# Nanobody variants against eukaryotic translation initiation factor 5A

Target, eukaryotic translation initiation factor 5A: MTDSEEHHFESKADAGASKTYPQQAGTVRKNGYIVIKGRPCKVVEVSTSKTGKHGHAKCHFVGIDIFTGKKYDDIVPSSHNCDVPHVNRTDYQLIDISEDGFVSLLTENGNTKDDLRLPTDDSLLTQIKDGFAEGKDLVVSVMSAMGEEQICALKDIGPK

Starting nanobody, numbered sequentially along the chain: QVQLVESGGGLVQAGDSLRVSCAGSGFGFKYLNMGWFRQAPGKEREFVASIDDDGRTKYADSVRGRFTISRDNAESMMYLQMNSLKPEDTAVYYCAASFDSEFFKDGGFWRVYWGQGTQVTVSS

Backbone model:
């Protein structure tokens, strides 16, 4: 990865945080991740253009917020750094759903994680509730980035 | 928010053809990677076919050569043309979509949108 001409102190100071790391915009590819307007986004489109004969290349990114599904876009000179979020996915067994909509998840260490709500997406919510009521062994995926986490998928909906 | 609605299921005889459709709503249909899954009673849900946002397709071995997946981004539609149907194809067919291009593999993704399913029954 190549540093930009304008990158040195500000990028290194920010890159020390556990939430994001710097990457030259020109190296960010479709299906990668990028922070746009403070949001962790999956890149769904990248295009490059130059301004005039002597202009510098610019990258136009279209990203989808991994938590809200909203579209964002940004234009960054290809030689500049942008922030890339650390995006993690962790699978958990679903052991309980409380009356107030919180879930109890079994971690790899045998501990219980119980600080997440059921997702707000109707299709996913219904699949989780129906599968749990049927007594199925459910695995949910939890996505985390930049201090947020959310149930994003139901990995296995099989008979018990 | 992406919503998916299947249609076109029904009862047909072995050897017949049937087309099921998936209508998408919400912003960003052209960026979705999409696919069809099916589930027969007492069996696990299985992958049938996928079409990515660039139009590249993949098929399960059990349907290759008989089924064709396609999409129409202008109409926000995805289709599954099922030819030479067999009783073994009897299942509820679900459309699914994700911005994750690998959502149909080991489930390594962040969000998958699912339809409610359409029943396909193939009698002998």
């Amino acid at each position: 990865m190549t540093d930009s001409e304008e990158h040195h102190f500000e990028s290194k100071a920010d890159a020390g945080a556990s939430k994001t790391y710097p990457q030259q915009a020109g190296t960010v590819r479709k299906n990668g991740y990028i922070v746009i307007k403070g949001r962790p986004c999956k890149v769904v489109e990248v295009s490059t253009s130059k301004t005039g004969k002597h202009g510098h290349a610019k990258c136009h990114f279209v990203g989808i917020d991994i938590f809200t599904g909203k579209k964002y876009d940004d234009i960054v000179p290809s030689s500049h750094n942008c922030d890339v979020p650390h995006v993690n996915r962790t699978d958990y067994q679903l052991i309980d759903i409380s009356e107030d909509g919180f879930v109890s998840l079994l971690t790899e260490n045998g501990n219980t994680k119980d600080d997440l709500r059921l997702p707000t997406d109707d299709s996913l919510l219904t699949q989780i509730k129906d599968g749990f009521a049927e007594g199925k062994d459910l695995v949910v995926s939890v996505m985390s980035a930049m201090g947020e986490e959310q149930i994003c998928a139901l990995k296995d909906i099989g008979p018990k | 928010q992406v919503q998916l609605v299947e249609s076109g299921g029904g009862l047909v005889q072995a050897g017949d053809s049937l087309r099921v459709s998936c209508a998408g709503s919400g912003f960003g249909f052209k960026y979705l990677n999409m696919g069809w899954f099916r589930q027969a009673p007492g069996k696990e849900r299985e992958f049938v076919a996928s079409i990515d946002d660039d139009g590249r397709t993949k098929y399960a071995d059990s349907v290759r050569g008989r089924f064709t997946i396609s999409r129409d981004n202008a109409e926000s539609m995805m289709y599954l043309q099922m030819n030479s149907l067999k009783p073994e194809d009897t299942a509820v067919y679900y459309c699914a979509a994700s911005f994750d291009s690998e959502f149909f593999k080991d489930g390594g993704f962040w969000r998958v949108y699912w339809g409610q399913g359409t029943q396909v029954t193939v009698s002998s």

Every structure here, and every judgment about binding, is computed rather than measured.

## F27V, D53L and S101I

With F27V, D53L and S101I together, the nanobody is predicted to bind far worse. In the starting design, Phe27 in CDR1 rests against target Lys71, Asp53 in CDR2 forms a salt bridge with target Lys30, and Ser101 in CDR3 only grazes target Asn31 and Lys42. The variant cannot be placed reliably on the target, so its contacts are unknown. The starting design remains the incumbent, the best so far.

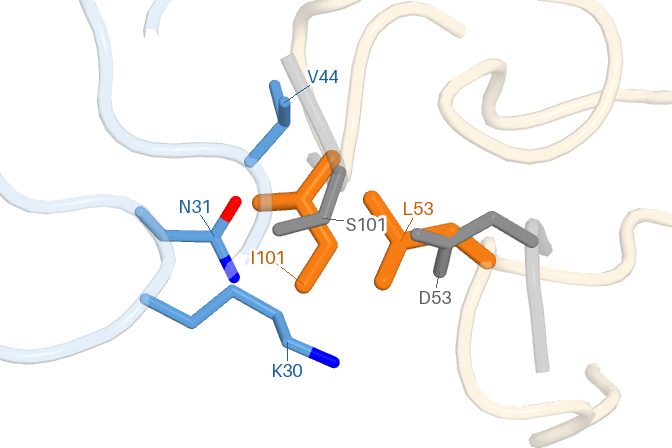
D53L and S101I near target Lys30, Asn31 and Val44, with old side chains in gray, new ones in orange and target residues in blue. The close-ups each come from a single predicted structure, whose polar contacts are dashed; the text counts only contacts that most of the models share.

## G28D, F99Y and F103A

Combining G28D, F99Y and F103A is expected to help greatly, and this variant becomes the incumbent. In CDR1, Gly28 has no lasting contact, whereas Asp28 lies against target Lys71 and pairs with its charge. In CDR3, Tyr99 keeps Phe99's contact with target Ile64 but not with Val44, and position 103 stays clear of the target either way.

The pose shifts: binder Asp100 settles against target Lys42, Ser101 hydrogen-bonds to target Asn31, and Phe109 meets target Arg89. The new salt bridge is a plausible contributor, though this comparison cannot divide the credit.

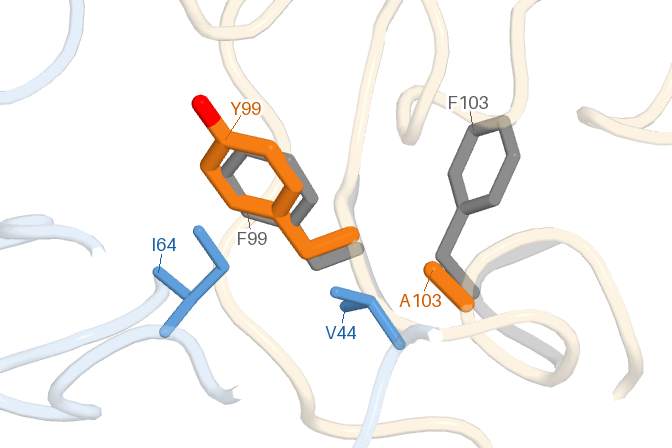
F99Y and F103A, shown with target Val44 and Ile64.

## R111Y

R111Y, in CDR3, is predicted to bind worse and is dropped. Arg111 hydrogen-bonds to target Gln150 and the backbone of Ile151; the tyrosine instead lies against target Met143 and Cys152. As the pose moves, binder Trp110 reaches target Ser141, but Asp100 and Phe109 lose their close fit against target Lys42 and Arg89. A ring seems a poor substitute for arginine's long reach and hydrogen-bond donors.

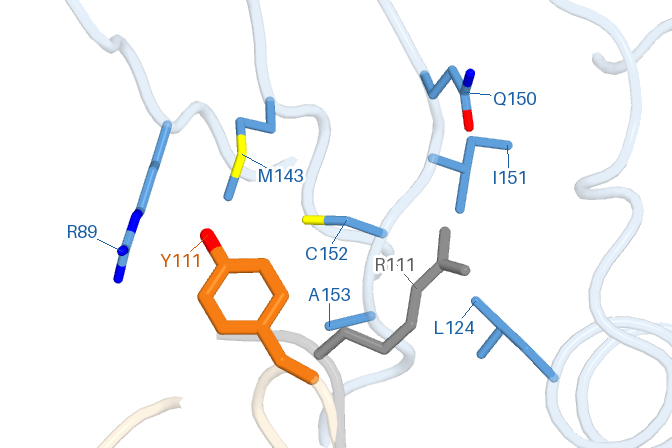
R111Y amid target residues including Met143, Gln150, Ile151 and Cys152.

## D53S, Y99H and S101F

The set D53S, Y99H and S101F is expected to hurt, so the incumbent stays. Ser53 reduces the salt bridge with target Lys30 to a hydrogen bond. His99 touches target Val44 as well as Ile64, and Phe101 leans on target Asn31 where serine made a hydrogen bond. In the shifted pose, binder Trp110 gains target Cys152, but Arg111 loses its bond to target Gln150, and Asp28 and Phe109 sit less snugly. Any of these losses could matter.

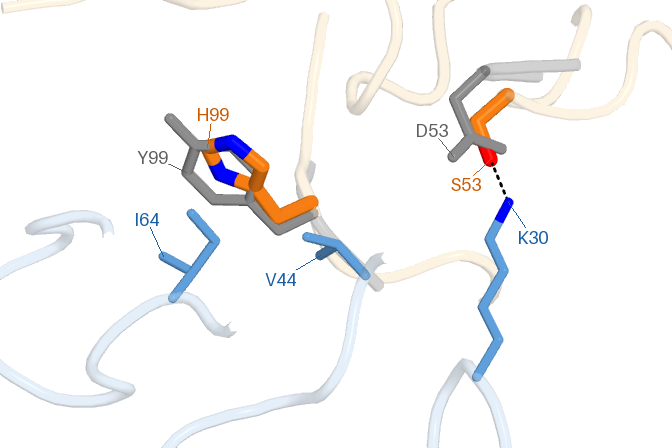
Y99H and D53S with target Lys30, Val44 and Ile64.

## W110Q

W110Q leaves predicted binding about the same and is not adopted. Trp110 in CDR3 spans target Lys42, Ile66, Arg89 and Met143, while glutamine reaches only Lys42 and Ile66. The tryptophan's broader footprint apparently adds little in this design.

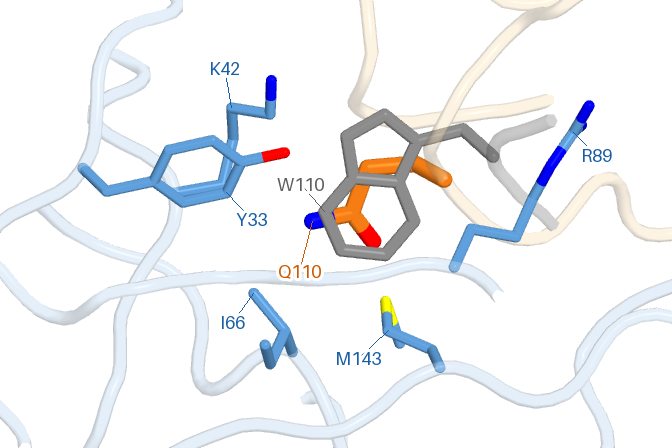
W110Q with target Tyr33, Lys42, Ile66, Arg89 and Met143.

## Y31N, D100S and S101P

A variant carrying Y31N, D100S and S101P is predicted to bind far worse and is set aside. In the incumbent, Tyr31 in CDR1 covers target Val44, Glu45 and Val62 and hydrogen-bonds to Glu45. Asp100 forms a salt bridge with target Lys42, and Ser101 bonds to target Asn31. The replacements remove a ring and a charge and constrain the CDR3 backbone. No dependable pose emerges to show which matters most.

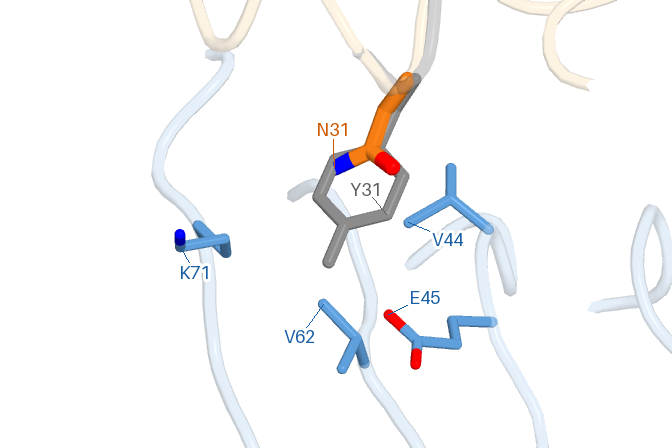
Y31N, with the variant laid onto the earlier design's pose, beside target Val44, Glu45, Val62 and Lys71.

## Y31W, D100K and F109D

Together, Y31W, D100K and F109D are expected to hurt badly, and none is kept. Again the placement is too uncertain to give contacts. Tryptophan lacks the hydroxyl that Tyr31 can offer target Glu45, and aspartate replaces a ring lying against target Arg89 and Lys155. Lys100 would bring a positive charge up to target Lys42, making repulsion a reasonable but untested suspect.

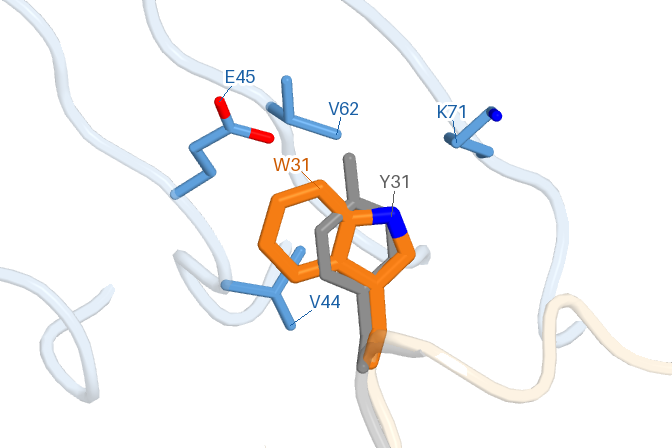
Y31W, with the variant laid onto the earlier design's pose, near target Val44, Glu45, Val62 and Lys71.

## S101F

On its own, S101F makes no appreciable difference to predicted binding, and the incumbent keeps serine. The hydrogen bond to target Asn31 gives way to contact between that residue and the ring. The position evidently tolerates bulk, which suggests that the setback of D53S, Y99H and S101F owes more to the other two replacements.

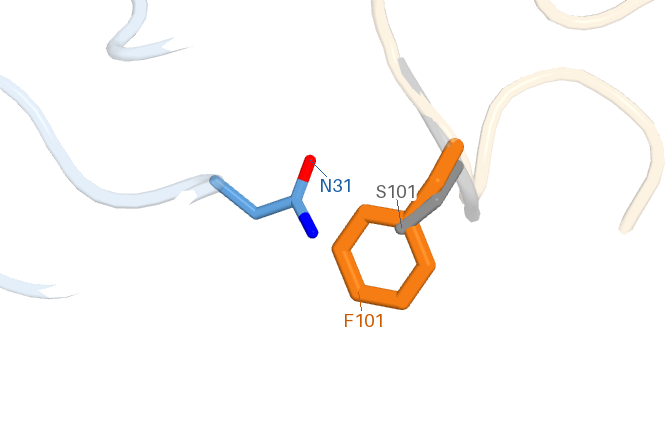
S101F next to target Asn31.

## D28G

The reversion D28G is predicted to bind far worse, so Asp28 stays. Glycine gives up both the salt bridge and the close contact with target Lys71. Binder Phe27 moves against that lysine but does not make up the loss. This isolates position 28 as an important part of the earlier gain, although charge, side-chain contact and glycine's flexibility could each play a role.

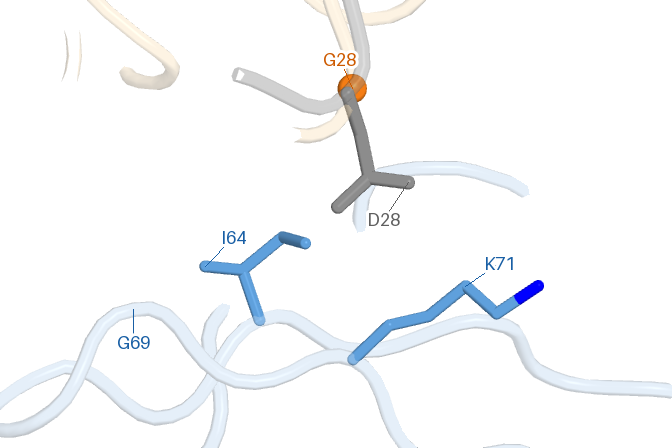
D28G with target Ile64, Gly69 and Lys71.

## D53F, F109Y and R111N

D53F, F109Y and R111N in combination are expected to hurt severely and are discarded. Phenylalanine cannot form Asp53's salt bridge with target Lys30, and asparagine is probably too short to copy Arg111's bonds to target Gln150 and Ile151. Tyr109 adds a hydroxyl to the ring beside target Arg89 and Lys155. With no trustworthy model of the complex, these remain chemical inferences.

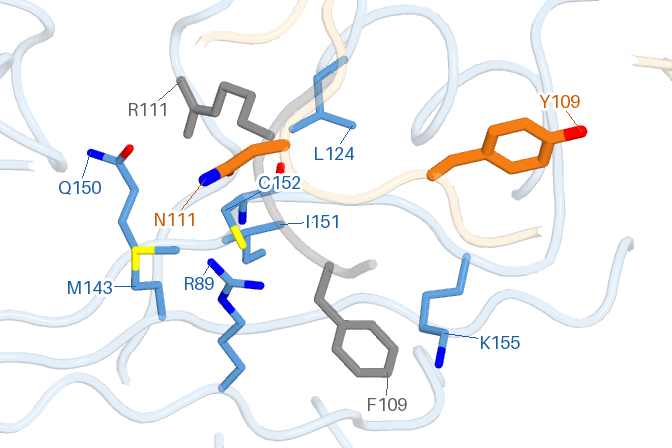
F109Y and R111N, with the variant laid onto the earlier design's pose, near target Arg89, Gln150, Ile151 and Lys155.

## Y99K

With Y99K, the nanobody is predicted to bind worse, and tyrosine is retained. The lysine leaves target Ile64 and hydrogen-bonds to the backbone of target Gly69. The pose rearranges, bringing binder Tyr31, Ser101 and Glu102 to target Lys71, Lys42 and Arg89, respectively, while loosening the fit of Asp28, Asp100 and Phe109. The new polar contacts apparently cannot replace a large ring on the hydrophobic isoleucine.

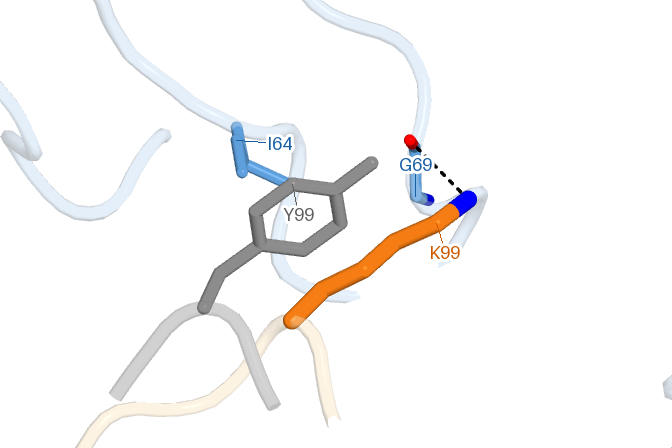
Y99K with target Ile64 and Gly69.

## F109N

F109N is expected to help, and the variant takes over as incumbent. Phe109 in CDR3 presses against target Arg89 and Lys155, whereas asparagine merely brushes them and Ala153. The gains lie elsewhere: binder Asp28 reaches target Ile64, and both Asp100 and the backbone of Ser101 hydrogen-bond to target Asn31, though Tyr113 leaves target Asp121. A smaller, neutral polar residue may let the loop seat better, but the contacts at position 109 do not themselves explain the improvement.

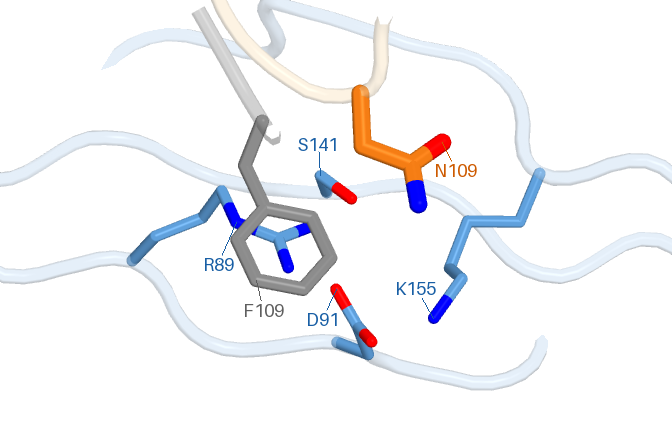
F109N among target Arg89, Asp91, Ser141 and Lys155.

## E102D

Predicted binding is essentially unchanged by E102D, which is not carried forward. Glu102 in CDR3 hardly reaches target Asn31, while the shorter aspartate hydrogen-bonds to it. Binder Asp28 meanwhile slips off target Ile64. An added hydrogen bond need not bring a net gain.

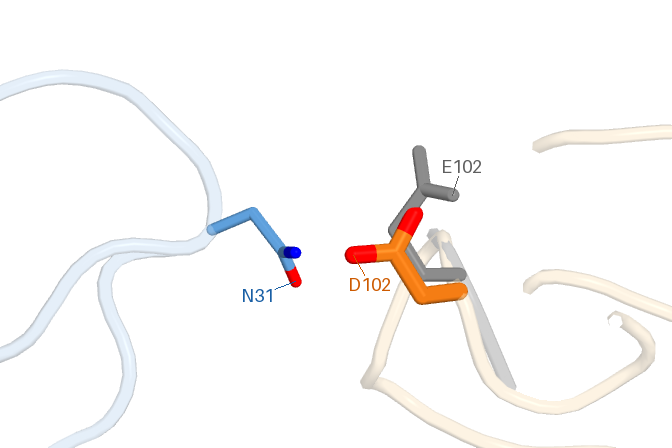
E102D beside target Asn31.

## D53M

D53M is expected to hurt, and the incumbent stands. Methionine lies alongside target Lys30 but cannot pair with its charge, and binder Asp28 loses contact with target Ile64. This single replacement suggests that the salt bridge is worth more than nonpolar contact with the lysine, consistent with the setbacks of variants carrying serine, leucine or phenylalanine here.

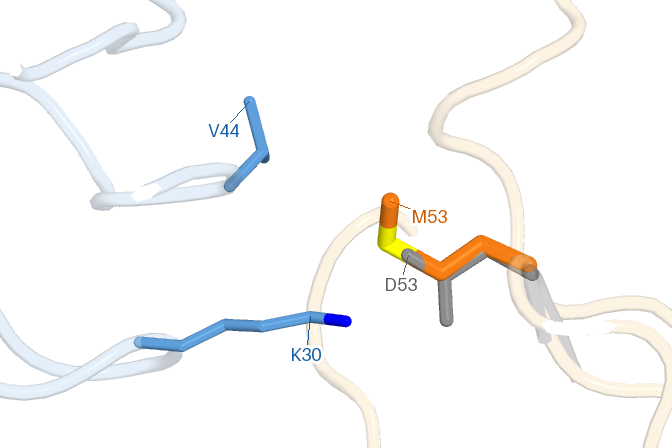
D53M with target Lys30 and Val44.

## D28Q, D53L and R111L

The variant with D28Q, D53L and R111L is predicted to bind far worse and is rejected. Gln28 only skims target Lys71, losing aspartate's salt bridge and its contact with Ile64. Leu53 touches target Lys30 without a charge to offer. Leu111 makes only faint contact with target Cys152 and Leu154, giving up arginine's bonds to Gln150 and the Ile66 backbone.

The shifted pose returns binder Tyr113 to target Asp121 but breaks the bonds from Asp100 and the Ser101 backbone to target Asn31. Losing polar anchors in all three CDRs probably compounds the damage.

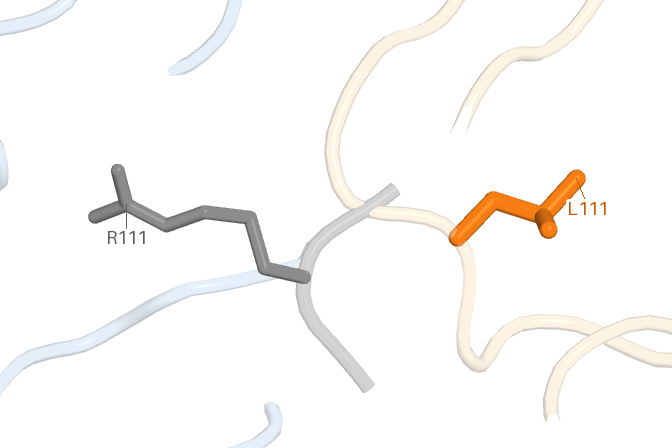
R111L, with the old binder laid onto the new pose and no target residue close enough to be drawn.

## D100A

D100A alone is expected to hurt greatly, so aspartate is kept. Asp100 nestles against target Lys42, forms a salt bridge with it and hydrogen-bonds to target Asn31; alanine scarcely reaches the lysine. The pose changes, and binder Asp28, Tyr99 and the Ser101 backbone lose contacts with target Ile64, Val44 and Asn31, respectively. This carboxylate seems to position much of the interface, which fits the poor showing of variants with serine or lysine here.

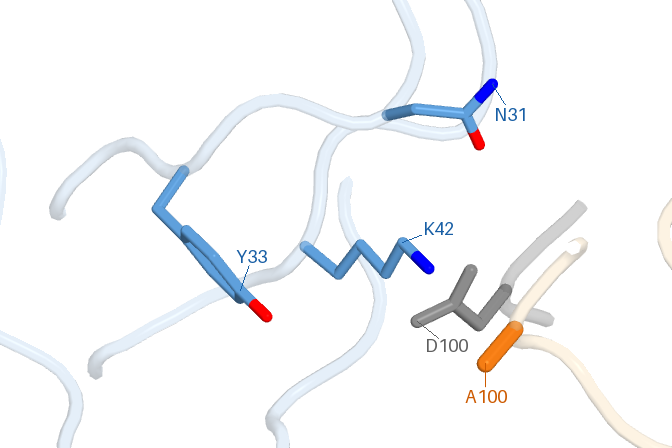
D100A with target Asn31, Tyr33 and Lys42.

## D28Y, L32Y and S101D

With D28Y, L32Y and S101D, the nanobody is predicted to bind better, and all three enter the incumbent. Tyr28 trades the salt bridge and the contact with target Ile64 for a place against target Lys70 and Lys71, whose long aliphatic stems suit an aromatic ring. Tyr32 in CDR1 lightly touches target Ile64 and Gly69, where leucine had no persistent contact. Asp101 gives up serine's bonds to target Asn31, stays against that residue and joins Asp100 in pairing with target Lys42.

Binder Tyr31 gains target Lys71, and Tyr99 leaves target Val44 for Lys42 and a hydrogen bond to the Ile66 backbone. Asp100 loses its bond to target Asn31. No replacement can be credited separately, but position 28 clearly need not be acidic in this setting.

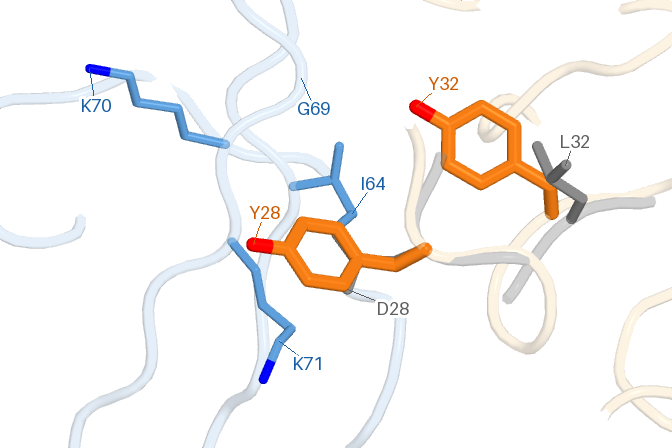
D28Y and L32Y with target Ile64, Gly69, Lys70 and Lys71.

## The final design

This last variant is the best overall. It has a confidently modelled interface and is predicted to bind far better than the starting nanobody, from which it differs by G28Y, L32Y, F99Y, S101D, F103A and F109N.

Final sequence: QVQLVESGGGLVQAGDSLRVSCAGSGFYFKYYNMGWFRQAPGKEREFVASIDDDGRTKYADSVRGRFTISRDNAESMMYLQMNSLKPEDTAVYYCAASYDDEAFKDGGNWRVYWGQGTQVTVSS

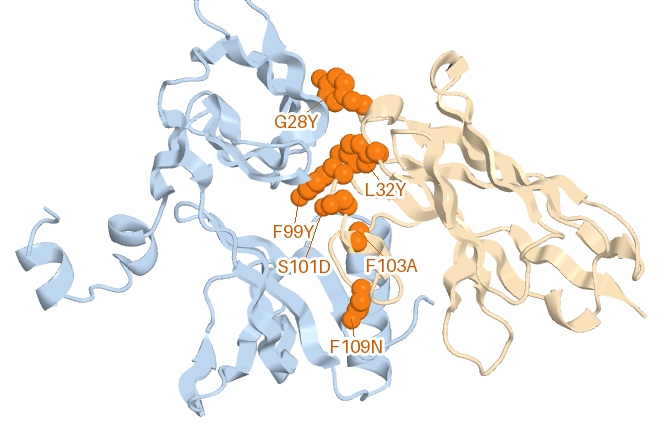
The whole final complex, with the target in pale blue, the binder in pale orange and side chains that differ from the start as orange spheres.

## What this target wants from a binder

The predictions favor acidic side chains facing target Lys42 and Lys30. Binder Asp100 and Asp53 have direct support from single replacements; Asp101 and Asp54 join the same lysines, but their individual worth is untested.

They also favor a large ring at binder position 99 over target Ile64, and a side chain at position 28 that engages target Lys71, whether aspartate by charge or tyrosine by surface contact. Binder Arg111 supplies hydrogen bonds to target Gln150 and nearby backbone. Binder Tyr31 covers target Val44, Glu45 and Val62 and looks worth keeping, though it is changed only in combinations.

Asparagine is preferred to phenylalanine at binder position 109, while S101F, E102D and W110Q show room for variation. The predictions argue against glycine at 28, lysine at 99, removing the charge at 53 or 100, and trading Arg111's hydrogen bonds for nonpolar contact.